The target was a DUF302 domain-containing protein from an unclassified Limnobacter, possibly one domain of a longer chain. The site was a patch of strands, loops and short helices that mixed hydrophobic and acidic side chains, and the binder was a nanobody. All structures and binding outcomes here were predicted by computer, and none was measured.

Target sequence: MNASYIDEMVSKSLAGERSVYVGHVPDPECYVQSIRQSFLNKRIEPALRTVIIEPHIVRLVDLPTGTHMVYFVTEDDPLSVFYDPSSESFGAAWGPDEITGQYVDLGFRSDDVLAMAAA

Starting nanobody: EVQLVESGGGLVQAGESLRLSCAASGSISSIYIMGWYRQPPGKQREGVAAINSGGGTIYAESVKGRFAISKANAKNTVYLQMNSLRPEDTAVYYCKVFSRKGTYWGQGTQVTVSS

The two are predicted to dock like this:
């Protein structure tokens, strides 16, 4: 997996169908366009980073905690968008933590990169 | 520091609706995102929907068009309206808050959808 491929996947997603849920906003088209512009302003060369799968749910159901490597395509505090090659889709990461510098996977995935940028 | 009180779970038949509520209290001034996660029996936790302070939303693909997340204006309360429920929506549903001071989970509420 290389940066060129990830960039192509981002570009294809930006050109594709929108799945951003707009609810009851006054101007849905304007809202989606504002998300697009914010994403483009924050877009970076894909950067490989580690995100944490949160352990809090694991305590209740005893699932493994872990880390996962993804390609950040935006980087912003407190929310970054990434491409996940294991699911071939986009996600979002919370962070970085002010003390540890760590990122936490929000646990959402979509083929629409702007659906992940909306949060 | 943040307490989350969830309600609204239960047993329903496929095609019916439920509305979950999650009220946040305590150190709520720095809350950025509130959301719902679910754990189906024997499966990993998965995101359902989340809403940020400005009203922006994320949804899992499997619930788009059926579920709607919203906020109550005055109460730091998030709702999940779940319509057209299916047996695969059966799970423990957890409220989660993301804030600068930490992330916080509710205790969970069971939703069971029978066919």
């Amino acid at each position: 997996m290389n940066a060129s491929y990830i960039d192509e996947m981002v570009s294809k997603s930006l050109a594709g169908e929108r799945s951003v849920y707009v609810g009851h906003v006054p101007d849905p088209e304007c809202y989606v366009q504002s998300i697009r512009q914010s994403f483009l302003n924050k877009r970076i060369e894909p950067a490989l980073r580690t995100v944490i799968i949160e352990p809090h749910i694991v305590r209740l159901v005893d699932l493994p905690t872990g880390t996962h490597m993804v390609y950040f395509v935006t980087e912003d505090d407190p929310l970054s968008v990434f491409y996940d090659p294991s699911s071939e889709s986009f996600g979002a990461a919370w962070g970085p933590d002010e003390i540890t510098g760590q990122y936490v996977d929000l646990g959402f995935r979509s083929d629409d990169v702007l659906a992940m940028a909306a949060a | 520091e943040v307490q989350l009180v969830e309600s609204g779970g239960g047993l329903v038949q496929a095609g019916e609706s439920l509305r979950l509520s999650c009220a946040a209290s305590g150190s709520i001034s720095s809350i950025y995102i509130m959301g719902w996660y679910r754990q189906p029996p024997g499966k990993q936790r998965e995101g359902v929907a989340a809403i940020n302070s400005g009203g922006g939303t994320i949804y899992a693909e499997s619930v788009k068009g059926r579920f709607a997340i919203s906020k109550a204006n005055a109460k730091n309360t998030v709702y999940l309206q779940m319509n057209s429920l299916r047996p695969e929506d059966t799970a423990v549903y957890y409220c989660k808050v993301f804030s600068r001071k930490g992330t916080y989970w509710g205790q969970g509420t069971q939703v069971t959808v029978s066919s």

Numbering runs sequentially along each chain, with no antibody scheme. Target residues are labelled as such, and all others are the binder's. Each round modified the parent, meaning the best design up to that point.

Round 1 combined Y32K, A50R and T103K. Y32 in CDR1 had rested on target P78 and W94, A50 in CDR2 on target F108, and T103 in CDR3 had hydrogen-bonded to target E54. With these engineered in, the target was predicted to find the binder a far looser partner. No reliable pose emerged. A long, charged arginine may have fitted poorly where alanine had met a hydrophobic ring, though any of the three could have contributed.

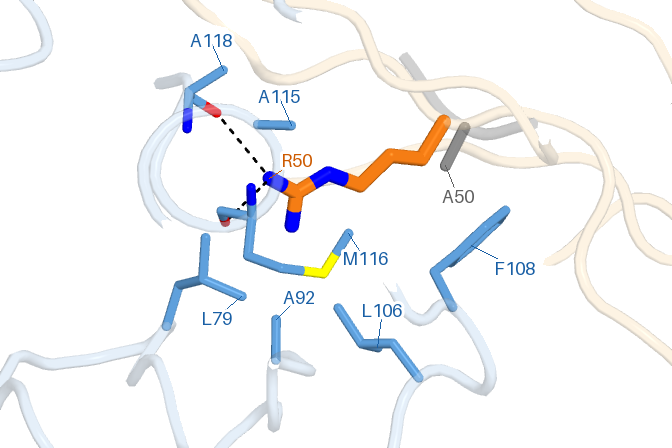
A50R near target L79, L106, F108 and M116, with the old side chain gray, the new one orange and target residues blue. Only one of the repeated predictions is pictured each time, with dashes for its possible hydrogen bonds; the text follows the consensus of the predictions, so the two can differ.

Round 2 tried Y32K, F98Y and T103D. F98 in CDR3 had lain against target W94 and L106, while Y32 and T103 had the contacts just described. In this event, predicted affinity decreased sharply. Again the model could not place the binder with confidence. Aspartate at 103 would have brought a negative charge close to target E54, so repulsion was a plausible cause.

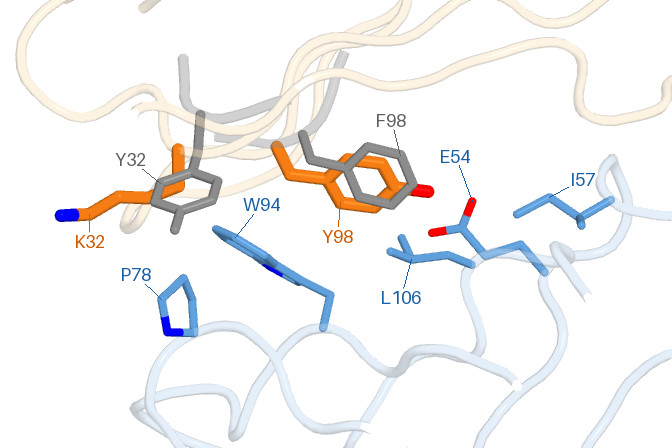
F98Y and Y32K with target E54, P78, W94 and L106.

Round 3 made G55M and G56V in CDR2. Both glycines had grazed target Y31, and G56 also target A118. When it came to this pair, computed binding stayed about where it was, and the parent was kept. The pose shifted: V56 settled on target Y31 and A118, I33 reached target L106, and M55 found no lasting contact. Hydrogen bonds from N52 to target A119 and from K64 to target S19 disappeared, perhaps cancelling the gains.

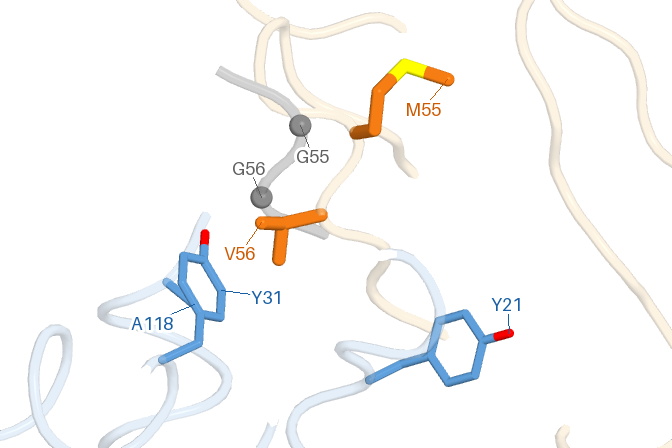
G56V and G55M with target Y21, Y31 and A118.

Round 4 introduced I33L, S53N and F98Y. I33 in CDR1 had touched target L79 and W94, F98 target W94 and L106, and S53 in CDR2 nothing consistently. The combination was predicted to be favorable for binding and became the parent. L33 moved onto target L106, Y98 kept the phenylalanine's partners, and N53 stayed free of the target. Q44 gained contact with target H56 as W105 lost it, and N52 lost its hydrogen bond. Leucine's different branching may have suited this hydrophobic patch, but no replacement could be credited alone.

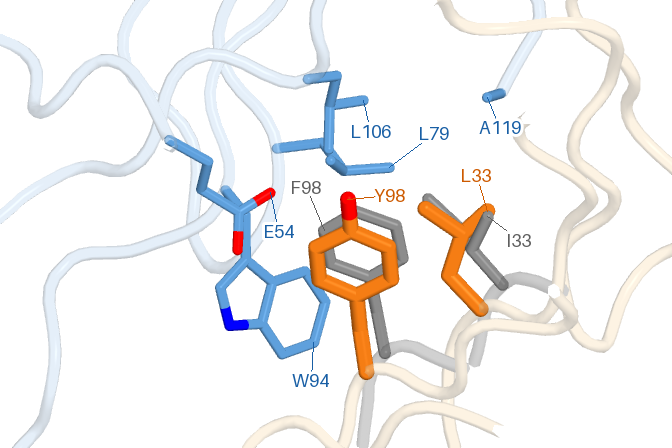
F98Y and I33L with target L79, W94 and L106.

Round 5 tested Y32L, T57F and S99M. Y32 now covered target P78, L79 and W94. T57 in CDR2 had skimmed target Y21, Y31 and the C-terminal alanines, and S99 in CDR3 target W94. Through these replacements, modelled affinity fell. F57 met target Y21, V22 and V25 and made a backbone hydrogen bond to target Y31, while M99 added little. However, L32 kept only target P78, and K64 lost a hydrogen bond to target S19. Those losses may have outweighed the new packing.

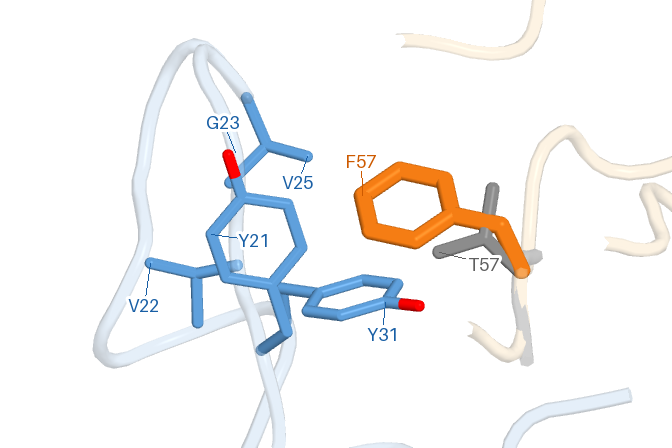
T57F with target Y21, V22, V25 and Y31.

Round 6 paired S30D with Y32K in CDR1. S30 had made no regular contact, and Y32 still covered its three target residues. With both in place, predicted binding was stronger than the parent's, and they were carried forward. D30 stayed off the target, K32 lay against target W94, and Y37 lost target F108, so the contacts did not explain the gain. Lysine can lay its carbon chain along an aromatic ring, and its charge may have suited this acidic target. Y32K alone had evidently not dictated the outcomes of rounds 1 and 2.

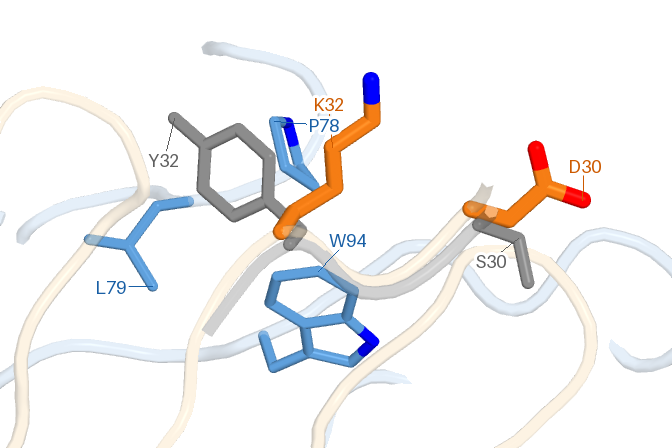
Y32K and S30D with target P78, L79 and W94.

Round 7 brought L33E, G56N and T57S. L33 had pressed on target L106, while G56 and T57 had only brushed the area around target Y31 and A118. Given this variant, the target was expected to find a much looser partner. No dependable pose was found. Burying a carboxylate against leucine is costly, which made L33E a reasonable suspect, although the CDR2 replacements could also have mattered.

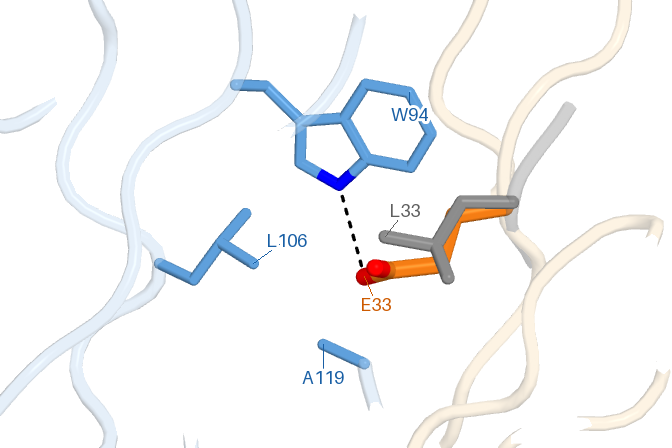
L33E with target W94, L106 and A119.

Round 8 made S99D and R100Y in CDR3. S99 had hardly reached target W94, but R100 had formed a salt bridge with target D77. In this case, computed affinity dropped steeply. The binder had no convincing placement. Removing a positive charge and adding a negative one beside it probably made the loop a poor match for the target's aspartate.

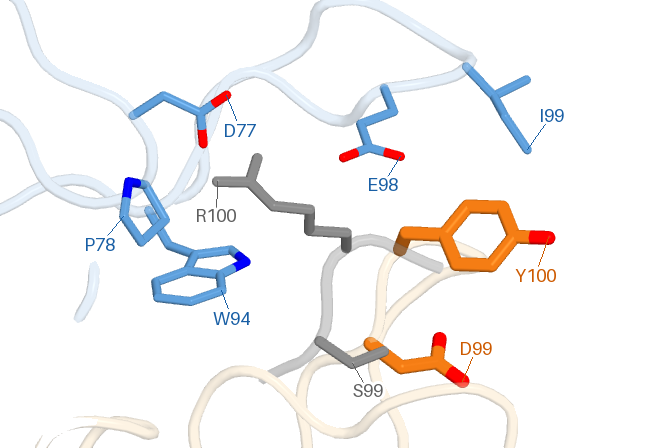
R100Y and S99D with target D77, P78, W94 and E98.

Round 9 combined L33I with G56E. L33 had sat on target L106, and G56 had lightly touched target Y31, A118 and A119. As for modelled binding, it got far worse. In a shifted pose, I33 touched target L79, L106 and F108, E56 lay against target S110, A115 and M116, and I58 lost target M116. The glutamate may have disturbed the fit by bringing charge onto a largely nonpolar surface.

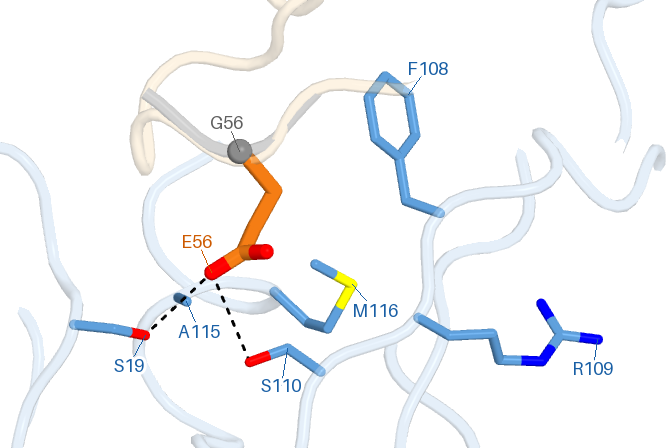
G56E with target F108, S110, A115 and M116, the old binder laid onto the new pose.

Round 10 tried K32Y and G56H. K32 had leaned on target W94, and G56 had its same faint contacts. The pair was predicted to be strongly unfavorable for binding. Yet Y32 touched target P78 and W94, and H56 hydrogen-bonded to target Y31 while packing against it and target I35 and A118. The added contacts offered no explanation, and giving up either the lysine's charge or the glycine's flexibility might have been responsible.

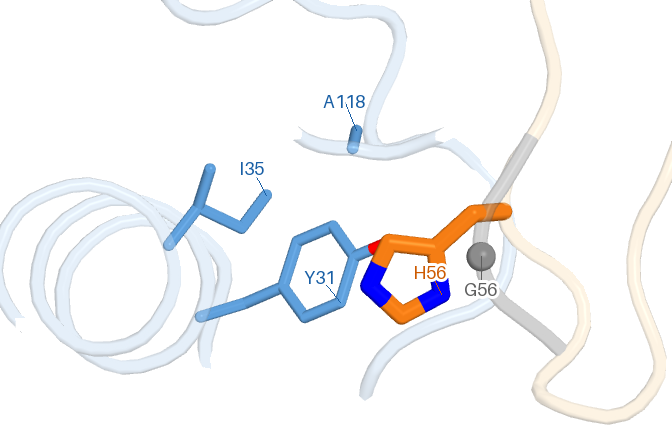
G56H with target Y31, I35 and A118.

Round 11 introduced N52F and G56I in CDR2, where N52 had rested on target A119 and G56 had only grazed the surface. These replacements lowered predicted affinity greatly. F52 reached target L79, A118 and A119, and I56 target Y31, I35 and A118, but I58 lost target A119. The extra bulk may have crowded the target's C-terminus.

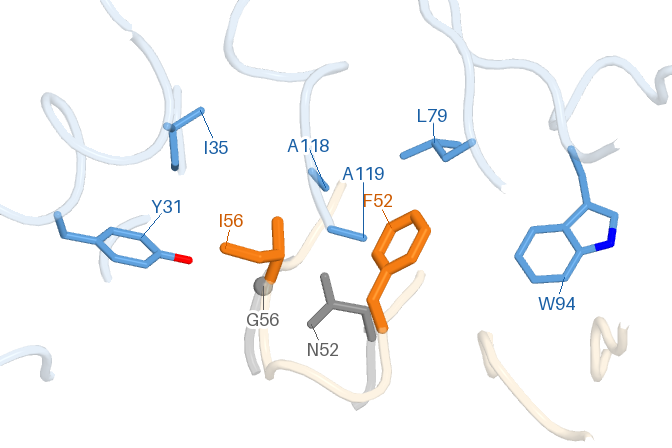
G56I and N52F with target Y31, I35, L79, A118 and A119.

Round 12 tested L33Y, G55Q and S99A. L33 had contacted target L106, while G55 had skimmed target Y31 and S99 target W94. With these in place, computed binding was far weaker than the parent's. Y33 spread over target P78, L79, W94 and A119 but left target L106. Q55 made a backbone hydrogen bond to target Y31, and A99 remained marginal. The ring may have been too large for the space that leucine had filled.

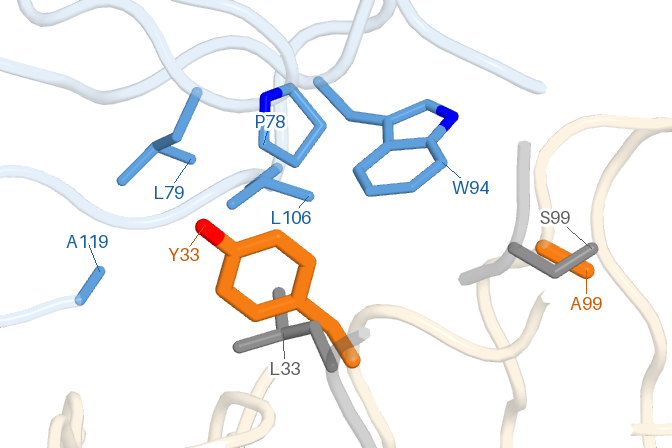
L33Y and S99A with target P78, L79, W94 and L106.

Round 13 made L33I, N52Y and Y59N. These residues had packed against target L106, A119 and Y21, respectively, the last from CDR2. Once they were changed, the target was predicted to find the binder a looser partner. The pose moved, with I33 on target L79 and W94, Y52 on target A118 and A119, and N59 out of steady contact. G56 and T57 gained backbone hydrogen bonds and Y37 regained target F108, but I58 lost target A119 and K64 a bond to target S19. Losing Y59's aromatic contact probably added to the cost.

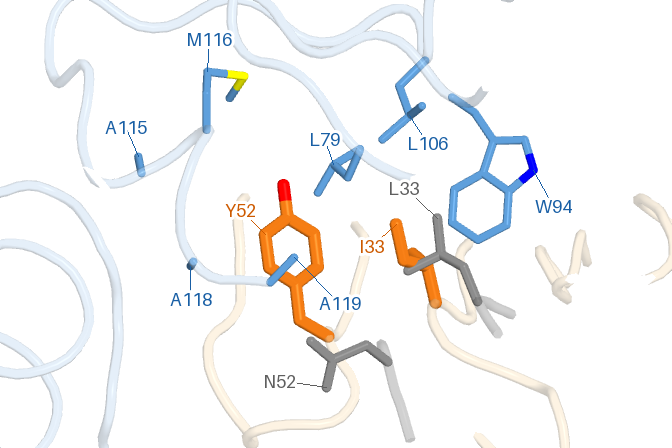
N52Y and L33I with target L79, W94, L106, A118 and A119.

Round 14 combined I58V, Y98L and R100N. I58 in CDR2 had nestled against target F108, M116 and A119, Y98 had lain on target W94 and L106, and R100 had paired with target D77. In this event, expected affinity decreased greatly. No trustworthy pose remained. Shrinking two hydrophobic side chains while removing a salt bridge probably weakened several supports at once.

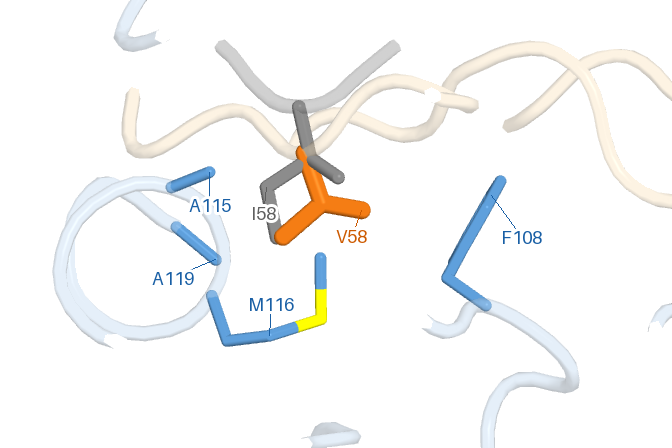
I58V with target F108, A115, M116 and A119.

Round 15 paired G56V with T57S, at two positions that had made only glancing contact around target Y31 and A118. Here predicted binding got much worse. V56 lay on target Y31, A118 and A119, S57 remained peripheral, and N52 lost target A119. Valine may have displaced N52, but it had been tolerated in round 3, so T57S or the different surrounding sequence could also have mattered.

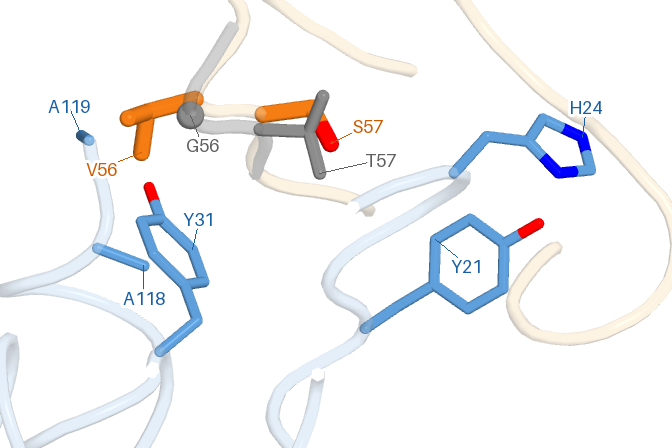
G56V and T57S with target Y21, Y31, A118 and A119.

Round 16 tried K32W, N52I and Y104T. K32 had touched target W94, N52 target A119, and Y104 in CDR3 nothing persistently. The set was computed to be highly unfavorable for binding. W32 covered target P78 and W94, I52 switched to target L79, and T104 stayed clear. Meanwhile L33 lost target L106 and I58 lost target A119, suggesting that the new side chains had unseated their neighbors.

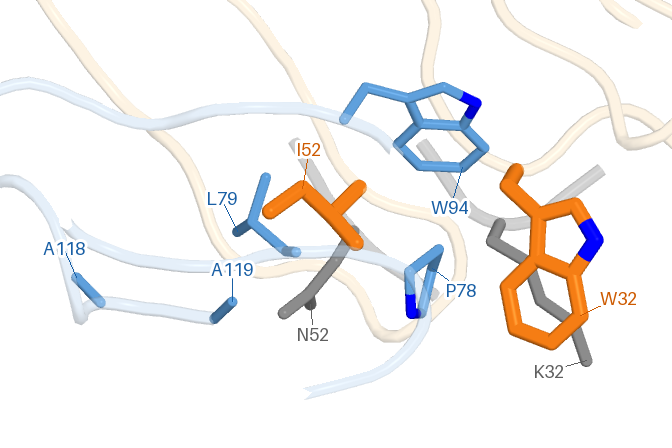
K32W and N52I with target P78, L79, W94 and A119.

Round 17 made N52H and Y104F, with N52 starting on target A119 and Y104 off the interface. Through this pair, modelled affinity fell. H52 touched target L79, A118 and A119, F104 made no stable contact, and I58 slid from target A119 to A118. I58 had now lost target A119 in all four variants that replaced N52, hinting that the two positions competed for space.

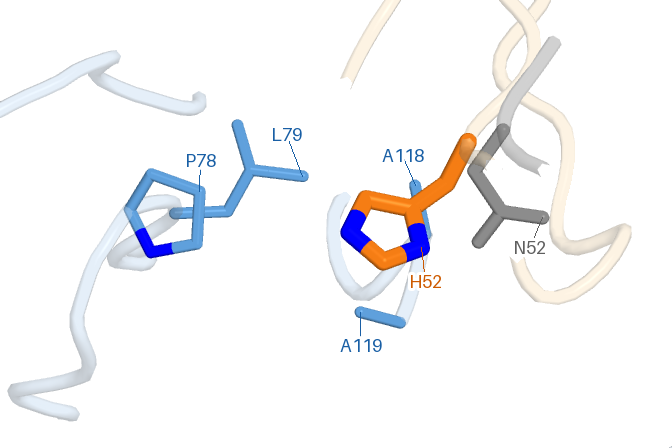
N52H with target L79, A118 and A119.

Round 18 introduced I28T and T103L. I28 in CDR1 had made no steady contact, and T103 by now only brushed target E54 and W94. With these in place, predicted binding was stronger than the parent's, and the variant took over. L103 packed against target W94 and V104, while T28 stayed away. In the framework, Y37 regained target F108 and Y94 met target I57. Leucine probably extended the hydrophobic interface, although it was not tested apart from I28T.

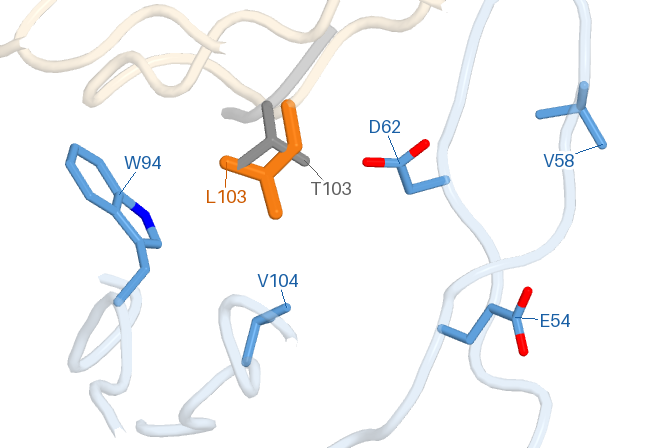
T103L with target E54, W94 and V104.

Round 19 tested A50W, S99R and R100K. A50 had faced target F108, S99 had grazed target W94, and R100 had held the salt bridge to target D77. With these engineered in, the target was predicted to find a far looser partner. The model gave no reliable pose. Tryptophan, like arginine earlier, may have been too large for position 50, and lysine may not have reproduced R100's geometry.

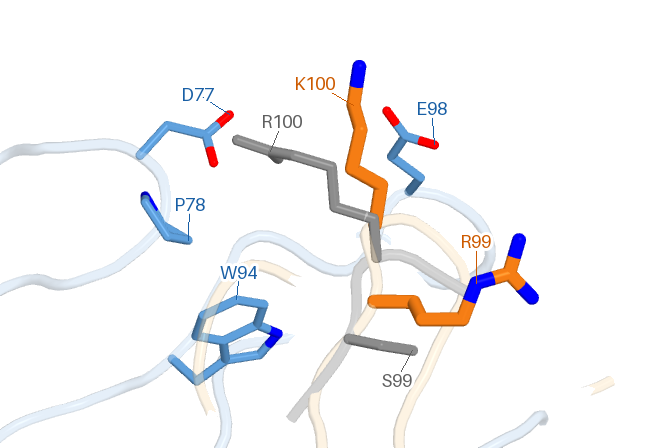
R100K and S99R with target D77, P78, W94 and E98.

The best design was that of round 18, carrying I28T, S30D, Y32K, I33L, S53N, F98Y and T103L. It was predicted to bind far better than the starting nanobody, with a confidently modelled interface.

Final nanobody: EVQLVESGGGLVQAGESLRLSCAASGSTSDIKLMGWYRQPPGKQREGVAAINNGGGTIYAESVKGRFAISKANAKNTVYLQMNSLRPEDTAVYYCKVYSRKGLYWGQGTQVTVSS

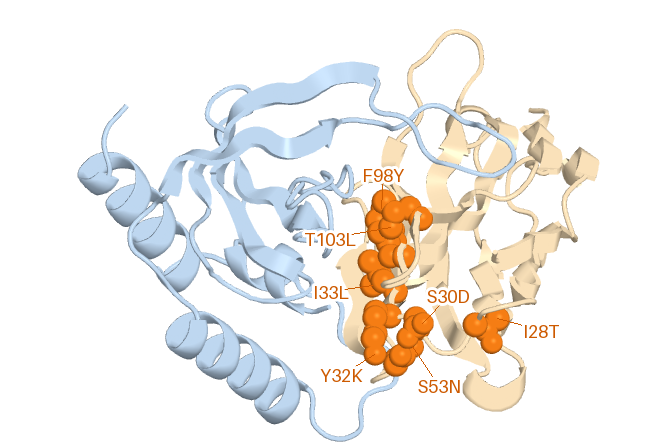
The whole final complex, with the target pale blue, the binder pale orange and side chains that differ from the start as orange spheres.

For this target, the predictions favored close nonpolar packing around target W94, L106 and F108. Target W94 was met by lysine at 32, an aromatic ring at 98 and leucine at 103. Leucine at 33 touched target L79 and L106, while Y37 covered target L106 and F108 and hydrogen-bonded to the backbone of the former. A small alanine at 50 and isoleucine at 58 met target F108, with I58 also reaching target M116 and sharing target A119 with N52. Around this core, the favored design kept arginine at 100 for target D77, tyrosine at 59 for target Y21, and the polar E61 and K64 for target S19, with E61 also bonding to target S110.

The predictions argued against bulk at 50, larger or branched residues at 52, charge or a ring at 33, charge at 103, and loss of R100. Glycine was the safest choice at 56, where no variant improved on its parent. Because the replacements always came in groups, these preferences were inferences, but variants that added contacts in CDR2 repeatedly failed to improve predicted binding.